# Shaping a helical minibinder against RsfS

The starting design is an 84-residue minibinder that lays its second and third helices against the ribosomal silencing factor RsfS from a Chloroflexota bacterium.

Target sequence: MSTNSELNNSDLLLNANIDIAHNAVDILADRQVSDIVLLDLTELSAFADYFVIGTVDNIRQARAVIDSIQKNLQINGTRIRPEGDPESGWVLMDTQDGLIIHLFSLDTRYHYDLEGLWSHGKEIVRVQ

Starting binder: MDELRALHERWIAAIRAGDYEAAQEVELEQLKVAQRLKEEYAAAGLTEEFEREFKEVAKVLRGEMLRELLEAGRRRMERERREQ

Backbone model:
């Protein structure tokens, strides 16, 4: 964690709440999503503050995770619509407040390598 | 906000070329431009206008970025399968 966590967040473009990102990690972990990563993009991207990325084993697990996020993640009353297709191996949920949650199949995660594109991002959390 | 959209087109071109380093450079430039625009709006007394406009622009461009990454990944998977 940066030593400047008390700075006025008015300097952030999207004002994402890192506590909500940690809650998303916990929800994924409770659903046994593997290799969960929380990336800090606030110094790299104007359009996203945090990525939460995880690997799911099958479509049913992906849908259960989506449902859990929609029910349990507290985001200003706005319902998060998933984008993409669990059958394609990549689904995302954009909270529109700067946090984006990505669910990949293992094969798709390897080939799309979103972590490589933002490899300079700070890895805040990794949960096996 | 037109400068952010112009940079976005360069980002798309870099991703389509497979040039992730170039895309990262464009993203850093977009960040600097957005921060500068926020300051300019604030100096003009238009802070609420910036927040409203930027949130909408960010939503659109972020969606396009994520879809472009999805398409790039699909092309990479298809290419690797054919080369086996």
């Amino acid at each position: 964690m940066s030593t400047n966590s008390e700075l006025n967040n008015s300097d952030l473009l999207l004002n994402a709440n890192i506590d909500i990102a940690h809650n998303a990690v916990d929800i994924l972990a409770d659903r046994q999503v593997s290799d969960i990563v929380l990336l800090d993009l606030t110094e790299l991207s104007a359009f996203a503050d945090y990525f939460v990325i995880g690997t799911v084993d099958n479509i049913r697990q992906a849908r259960a995770v989506i449902d859990s996020i929609q029910k349990n993640l507290q985001i200003n009353g706005t319902r998060i619509r998933p984008e993409g297709d669990p059958e394609s191996g990549w689904v995302l949920m954009d909270t529109q407040d700067g946090l984006i949650i990505h669910l990949f199949s293992l094969d798709t995660r390897y080939h799309y390598d979103l972590e490589g594109l933002w490899s300079h991002g700070k890895e805040i959390v990794r949960v096996q | 906000m037109d400068e952010l959209r112009a940079l976005h087109e360069r980002w798309i071109a870099a991703i389509r070329a497979g040039d992730y380093e170039a895309a990262q450079e464009v993203e850093l430039e977009q960040l600097k431009v957005a921060q500068r625009l926020k300051e300019e709006y604030a100096a003009a007394g238009l802070t609420e206008e910036f927040e409203r406009e930027f949130k909408e622009v960010a939503k659109v461009l972020r969606g396009e970025m994520l879809r472009e990454l999805l398409e790039a990944g699909r092309r990479r998977m298809e290419r690797e399968r054919r080369e086996q």

Helix 2 runs from the target's L117 and W118, past its E43 to F47 loop, to its L13. On helix 3, binder F54 nestles among target L13, L14, A46 and F47, and binder R62 forms a salt bridge with target D94. That helix then crosses the target's strands to reach H111 and Y112.

Structures and outcomes here are computed, not measured: every effect comes from comparing predicted interfaces. Each round makes substitutions in the reference, the best design so far, and they carry forward only if the variant ranks better. Substituted positions are always the binder's, and the residues they touch are the target's.

Round 1. What comes of F to Y at position 50, L to F at 69 and L to N at 70? F50 touches L13, L69 meets L114, L117 and W118, and L70 lies against W90 and Y112.

Prediction: The ranking is about level, so the reference stays. Y50 only grazes L13, F69 trades W118 for Y112, and N70 adds a hydrogen bond to Y112. Gains and losses may cancel.

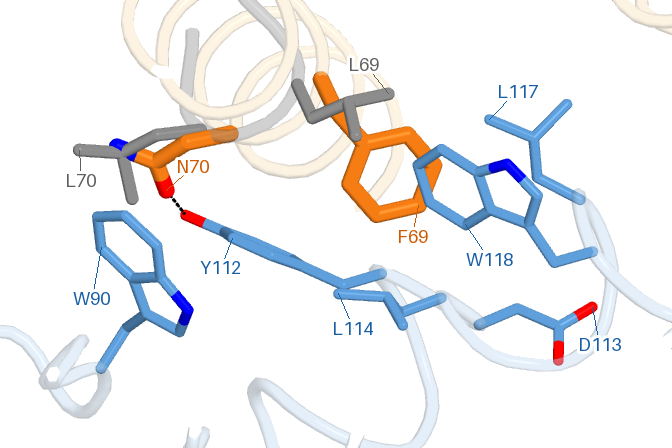
L to F at position 69 and L to N at 70, with old side chains gray, new ones orange, and target residues including W90 and Y112 blue. These views use one predicted model apiece and draw its polar contacts as dashes; the text follows the consensus of the predictions, so the two can differ.

Round 2. How about K to E at position 59, L to M at 61 and R to S at 74? K59 rests on Q96 and L61 on F47, while R74 brushes Y112.

Prediction: The variant ranks worse. M61 keeps F47 and S74 makes a backbone hydrogen bond with Y112, but E59 scarcely reaches Q96. Packing lost elsewhere on target L13 and L14 may explain the drop.

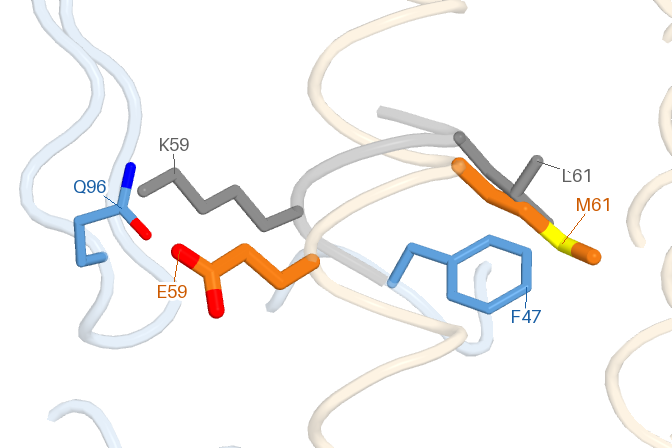
L to M at position 61 and K to E at 59, beside target F47 and Q96.

Round 3. What follows L to R at position 31, K to E at 32 and K to R at 59? L31 covers E43, L44 and A46, K32 has no lasting partner, and K59 touches Q96.

Prediction: Predicted affinity is essentially unchanged. R31 stays on the loop and hydrogen-bonds to the T42 backbone, suggesting room for a long polar side chain. E32 and R59 offer little contact.

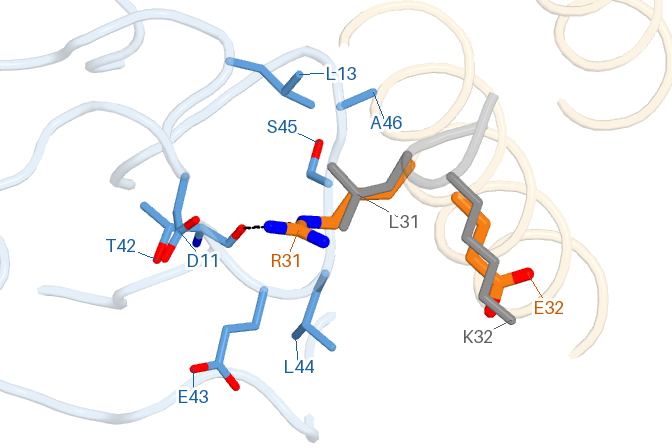
L to R at position 31 and K to E at 32, with target T42 through A46.

Round 4. What do L to F at position 28, A to Y at 58 and K to R at 59 do? The original residues touch L44, F47 and Q96, respectively.

Prediction: The modelled interaction gets weaker. Y58 reaches L14 and the G98 backbone, but F28 only skims L44, and binder R62 loses its hydrogen bond to the F47 backbone. The tyrosine may crowd that arginine.

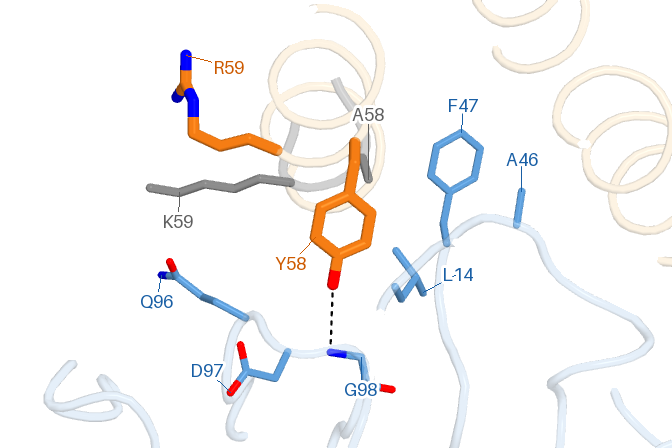
A to Y at position 58 and K to R at 59, near target L14, F47 and G98.

Round 5. What happens with Y to K at position 20, K to R at 59 and E to D at 80? Y20 leans on L117, K59 meets Q96, and E80 hydrogen-bonds to H111.

Prediction: Predicted affinity rises, and this becomes the reference. K20 keeps L117, while the shorter D80 both bonds to and packs against H111. Binder L66 gains D94, and L70 gains E83 and G84. Helix 3 may sit more snugly, though no single substitution can be credited.

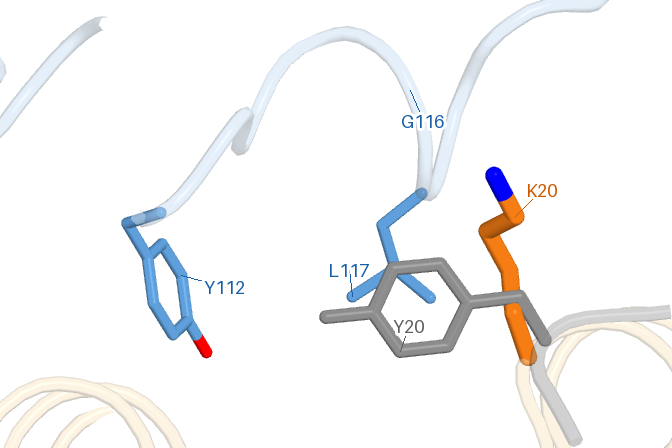
Y to K at position 20, with target Y112, G116 and L117.

Round 6. Where do L to Y at position 31, E to D at 39 and L to W at 70 lead? L31 lies on E43, L44 and A46, E39 has no stable contact, and L70 now touches E83, G84, W90 and L92.

Prediction: This design ranks worse. Y31 spreads along the loop, but W70 gives up E83, G84 and L92, and binder L66 loses D94 and I100. The bulky tryptophan may unsettle helix 3.

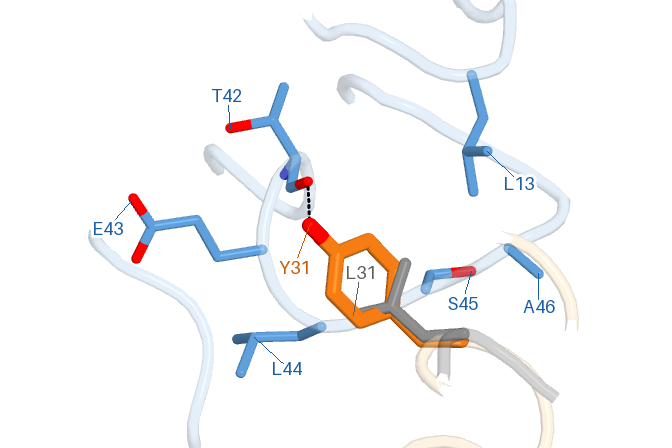
L to Y at position 31, with target L13 and T42 through A46.

Round 7. What about K to A at position 38, L to R at 66 and L to Y at 69? K38 engages L13 and the L12 backbone, L66 covers L92, D94 and I100, and L69 touches W90 and W118.

Prediction: Predicted affinity falls sharply. A38 makes only glancing contact, R66 turns toward E83 and W90, and Y69 leaves W118 for L114 and L117. Losing hydrophobic cover over I100 is one plausible cause.

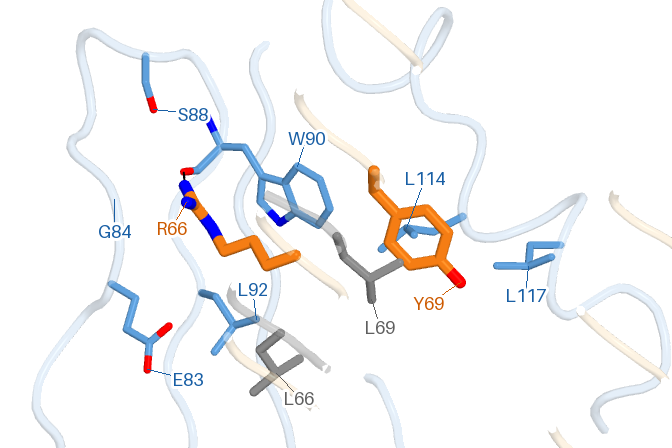
L to Y at position 69 and L to R at 66, among target E83, W90 and L92.

Round 8. How do R to L at position 59, L to E at 70 and A to M at 72 fare? R59 grazes Q96, A72 grazes Y112, and L70 spans E83, G84, W90 and L92.

Prediction: The modelled interaction weakens. L59 settles against Q96, but E70 keeps only W90 of its old partners and shifts to Y112. Its negative charge probably suits the surface beside E83 poorly.

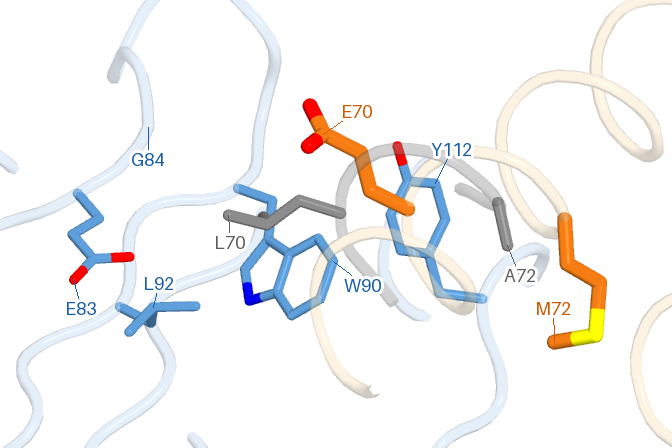
L to E at position 70 and A to M at 72, near target E83, W90 and Y112.

Round 9. What results from F to A at position 54, L to Y at 66 and L to E at 69? F54 sits among L13, L14, A46 and F47, L66 on L92, D94 and I100, and L69 on W90 and W118.

Prediction: The variant ranks far worse and cannot be placed reliably on the target. Removing a well-packed ring while adding charge beside tryptophans likely costs too much hydrophobic contact.

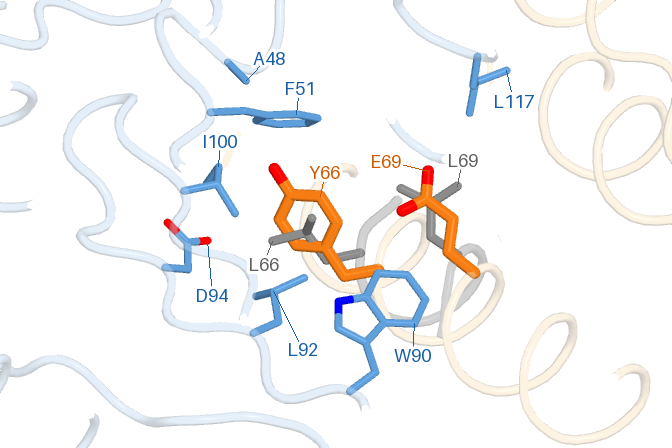
L to Y at position 66 and L to E at 69, with target W90, L92 and I100.

Round 10. And L to F at position 31, F to N at 54 and R to P at 62? L31 and F54 flank A46, while R62 pairs with D94 and touches F47 and I100.

Prediction: The modelled interaction gets much weaker, leaving the binder's position uncertain. Proline cannot form the salt bridge and may distort the helix, and asparagine is probably a poor stand-in for an aromatic ring.

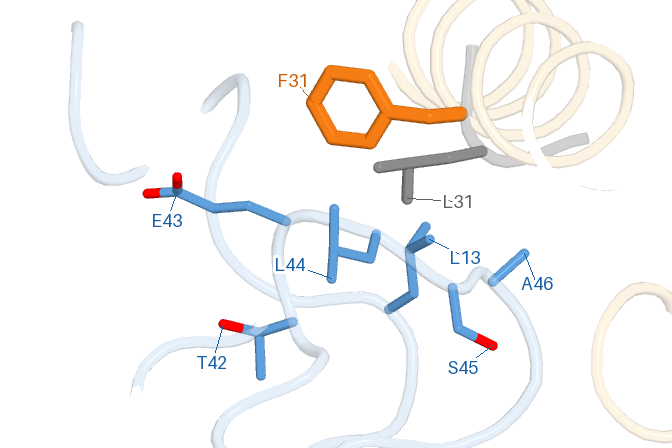
L to F at position 31, overlaid on the earlier design's pose near target E43, L44 and A46.

Round 11. What changes with E to K at position 27, L to M at 61 and L to I at 70? E27 hydrogen-bonds to W118, L61 touches F47, and L70 spans E83, G84, W90 and L92.

Prediction: Predicted affinity drops steeply. K27 touches W118 without the bond, M61 keeps F47, and the branched I70 loses E83 and G84. Reduced packing on target L13, also seen with M61 in round 2, may contribute.

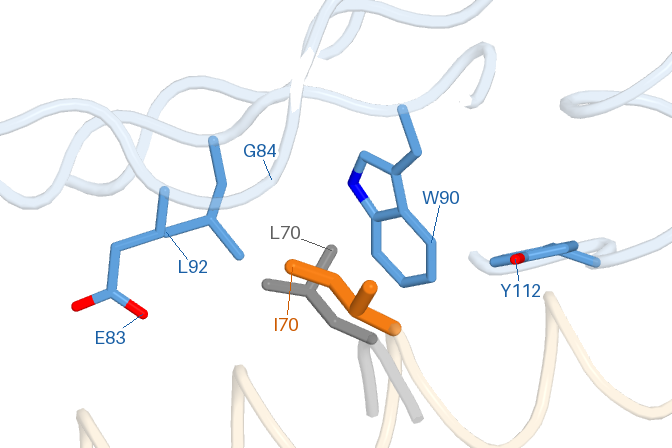
L to I at position 70, with target E83, G84, W90 and L92.

Round 12. How about E to A at position 27, Q to K at 35 and R to K at 76? E27 bonds to W118, Q35 touches L13, and R76 lies along H111 and Y112, bonding to the latter's backbone.

Prediction: The design ranks better and becomes the reference. The new residues keep their packing partners but shed those hydrogen bonds, and binder L31 gains S45. The contacts do not readily explain the improvement.

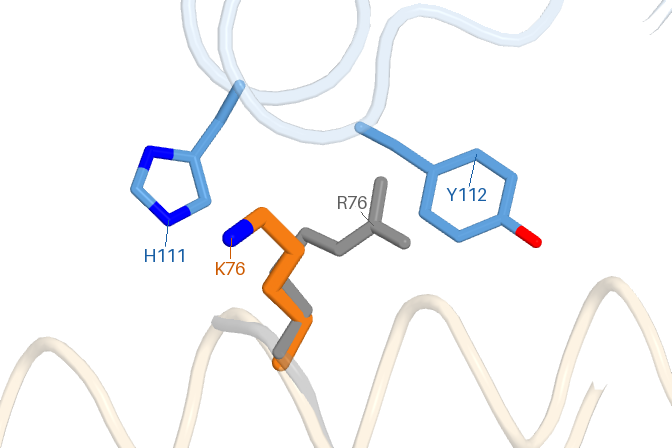
R to K at position 76, beside target H111 and Y112.

Round 13. What follows L to F at position 28, L to I at 31 and R to D at 67? L28 rests on L44, L31 covers E43 through A46, and R67 brushes E83.

Prediction: There is a large fall in predicted affinity. I31 keeps its partners, but F28 again sits loosely and D67 lands close to the likewise negative E83. Repulsion and poorer packing are plausible causes.

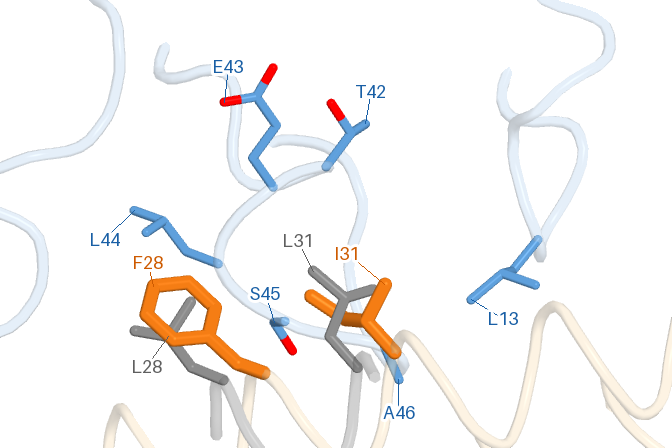
L to I at position 31 and L to F at 28, along target E43 through A46.

Round 14. What do Q to I at position 30, L to F at 69 and M to A at 77 bring? The old side chains contact F47, W90 and H111, respectively.

Prediction: The variant ranks far worse, with no dependable binding arrangement. F69 is tolerated in round 1, so the other substitutions or its changed surroundings may be responsible.

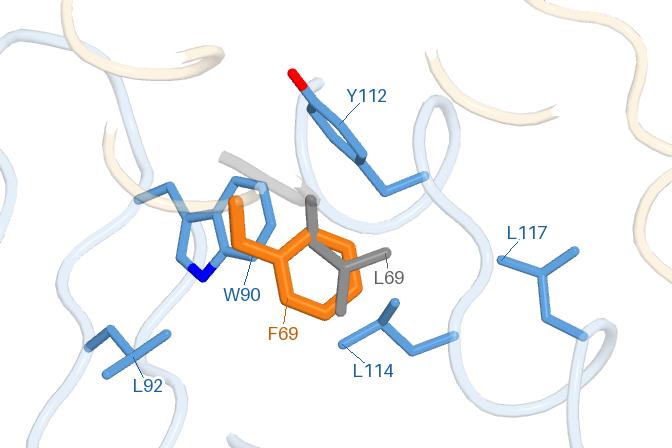
L to F at position 69, with target W90, Y112 and L114.

Round 15. What happens with F to M at position 54, R to S at 62 and R to T at 74? F54 and R62 share F47, R62 also pairs with D94, and R74 skims S88.

Prediction: Modelled binding is far weaker, and no trustworthy placement emerges. Serine cannot replace arginine's reach or charge, and methionine may fill the ring's space poorly.

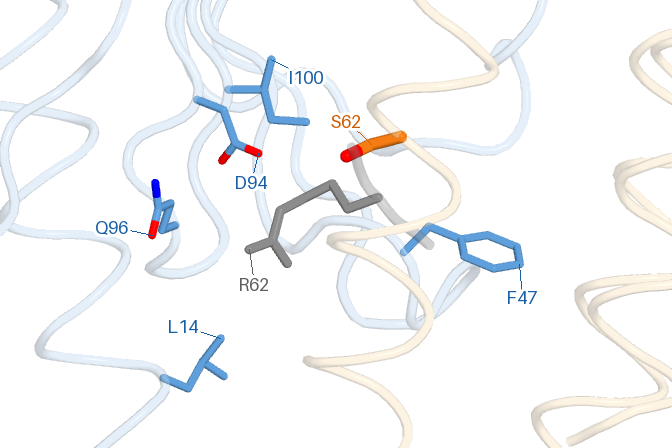
R to S at position 62, near target F47, D94 and I100.

Round 16. Where do I to F at position 15, K to F at 20 and A to W at 58 lead? I15 and K20 touch L117, K20 now bonds to the Y112 and D113 backbones, and A58 grazes L14 and F47.

Prediction: The design ranks much worse. W58 gains packing around F47, but F15 disengages, F20 retains only L117, and binder Q24 loses its bonds to the target backbone. Those losses probably outweigh the added packing.

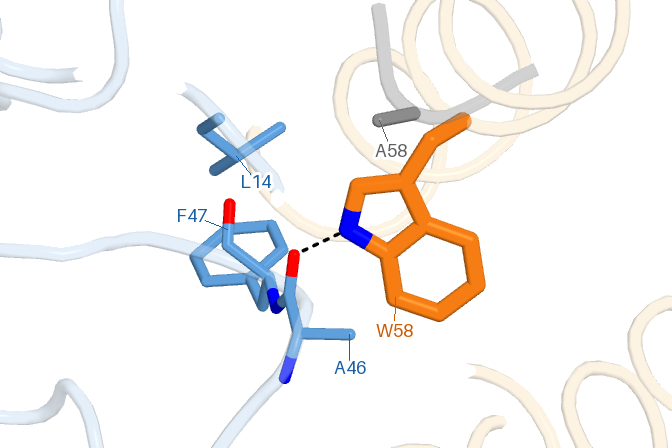
A to W at position 58, with target L14, A46 and F47.

Round 17. What comes of F to I at position 54, L to R at 66 and R to H at 67? F54 contacts L13, L14, A46 and F47, L66 covers L92, D94 and I100, and R67 brushes E83.

Prediction: Predicted affinity falls a long way. I54 reaches only L14, R66 again abandons D94 and I100, and H67 finds no steady partner. Both hydrophobic patches seem poorly covered.

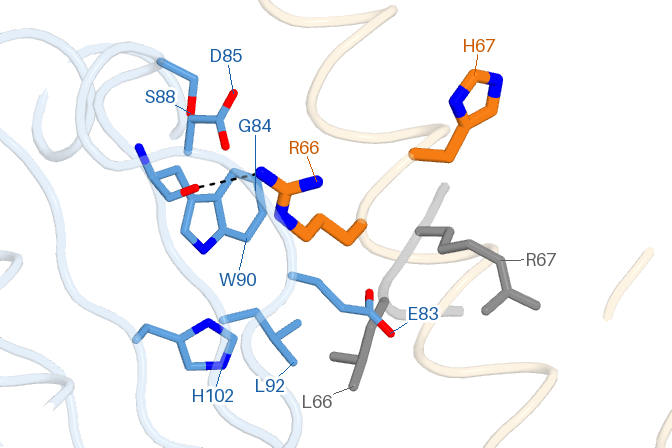
L to R at position 66 and R to H at 67, near target E83, W90 and L92.

Round 18. How do I to R at position 15, F to M at 54 and G to I at 73 fare? I15 touches L117, F54 bridges L13 and F47, and G73 lies just beside W90 and Y112.

Prediction: The modelled interaction weakens greatly, and its geometry is unresolved. Losing F54 is again a suspect, although charge at 15 or bulk at 73 could also matter.

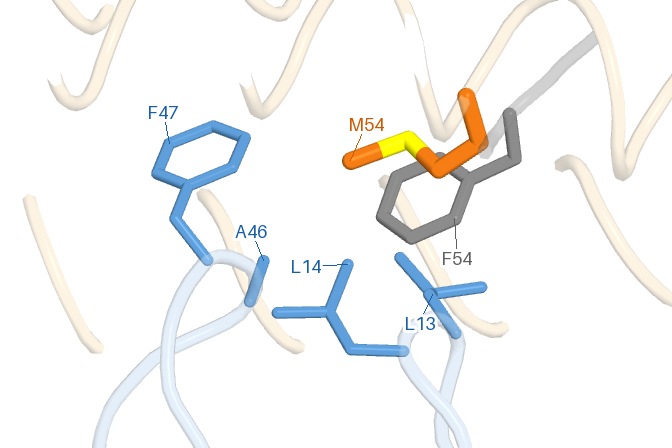
F to M at position 54, among target L13, L14, A46 and F47.

Round 19. What about Q to R at position 24, A to Q at 58 and L to I at 69? Q24 hydrogen-bonds to the G116 and L117 backbones, A58 grazes L14 and F47, and L69 touches W90.

Prediction: This variant ranks far worse. R24 switches to H120, I69 moves to L114, and Q58 bonds to the A46 backbone. The new contacts apparently fail to replace those given up.

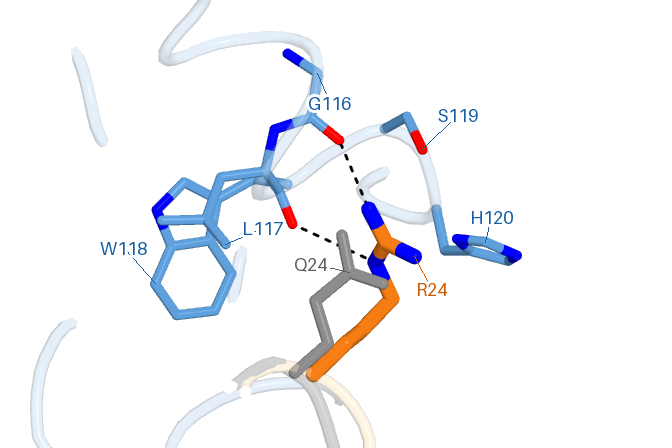
Q to R at position 24, with target G116, L117 and H120.

The best design comes from round 12 and ranks far better than the start. It carries K20, R59 and D80 from round 5, plus A27, K35 and K76, and its interface is predicted with confidence.

Final binder: MDELRALHERWIAAIRAGDKEAAQEVALEQLKVAKRLKEEYAAAGLTEEFEREFKEVARVLRGEMLRELLEAGRRKMERDRREQ

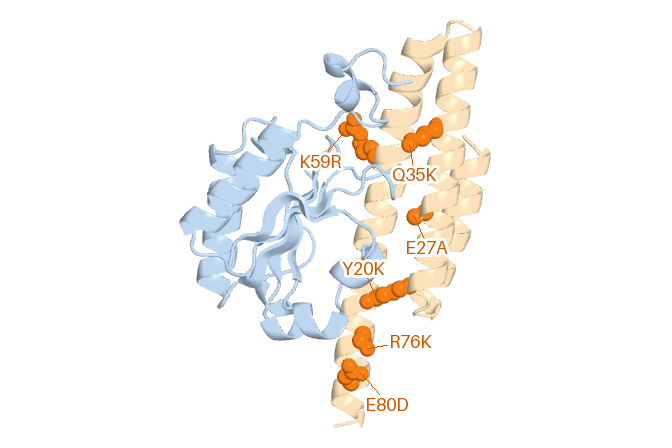
The final complex, with the target pale blue, the binder pale orange and side chains that differ from the start as orange spheres.

What does RsfS want from a binder? Substitutions always come in groups here, so lessons about single positions are inferences. The predictions favor phenylalanine at 54 for the target's L13, L14 and F47 patch, arginine at 62 to pair with D94, and leucines at 66 and 70 over the strands bearing W90, L92 and I100.

On helix 2, they favor leucines at 28 and 31 against the target's L44 loop, with lysine at 20 and glutamine at 24 donating hydrogen bonds to its backbone. Alanine suffices at 27. Binder K76, M77 and D80 finish the interface around target H111.

The predictions disfavor replacing F54 or R62, enlarging A58, and placing phenylalanine at 28, arginine at 66, or acidic residues at 67 and 70 near target E83. New contacts seem to be worth little when they displace the packing and backbone bonds that seat the helices.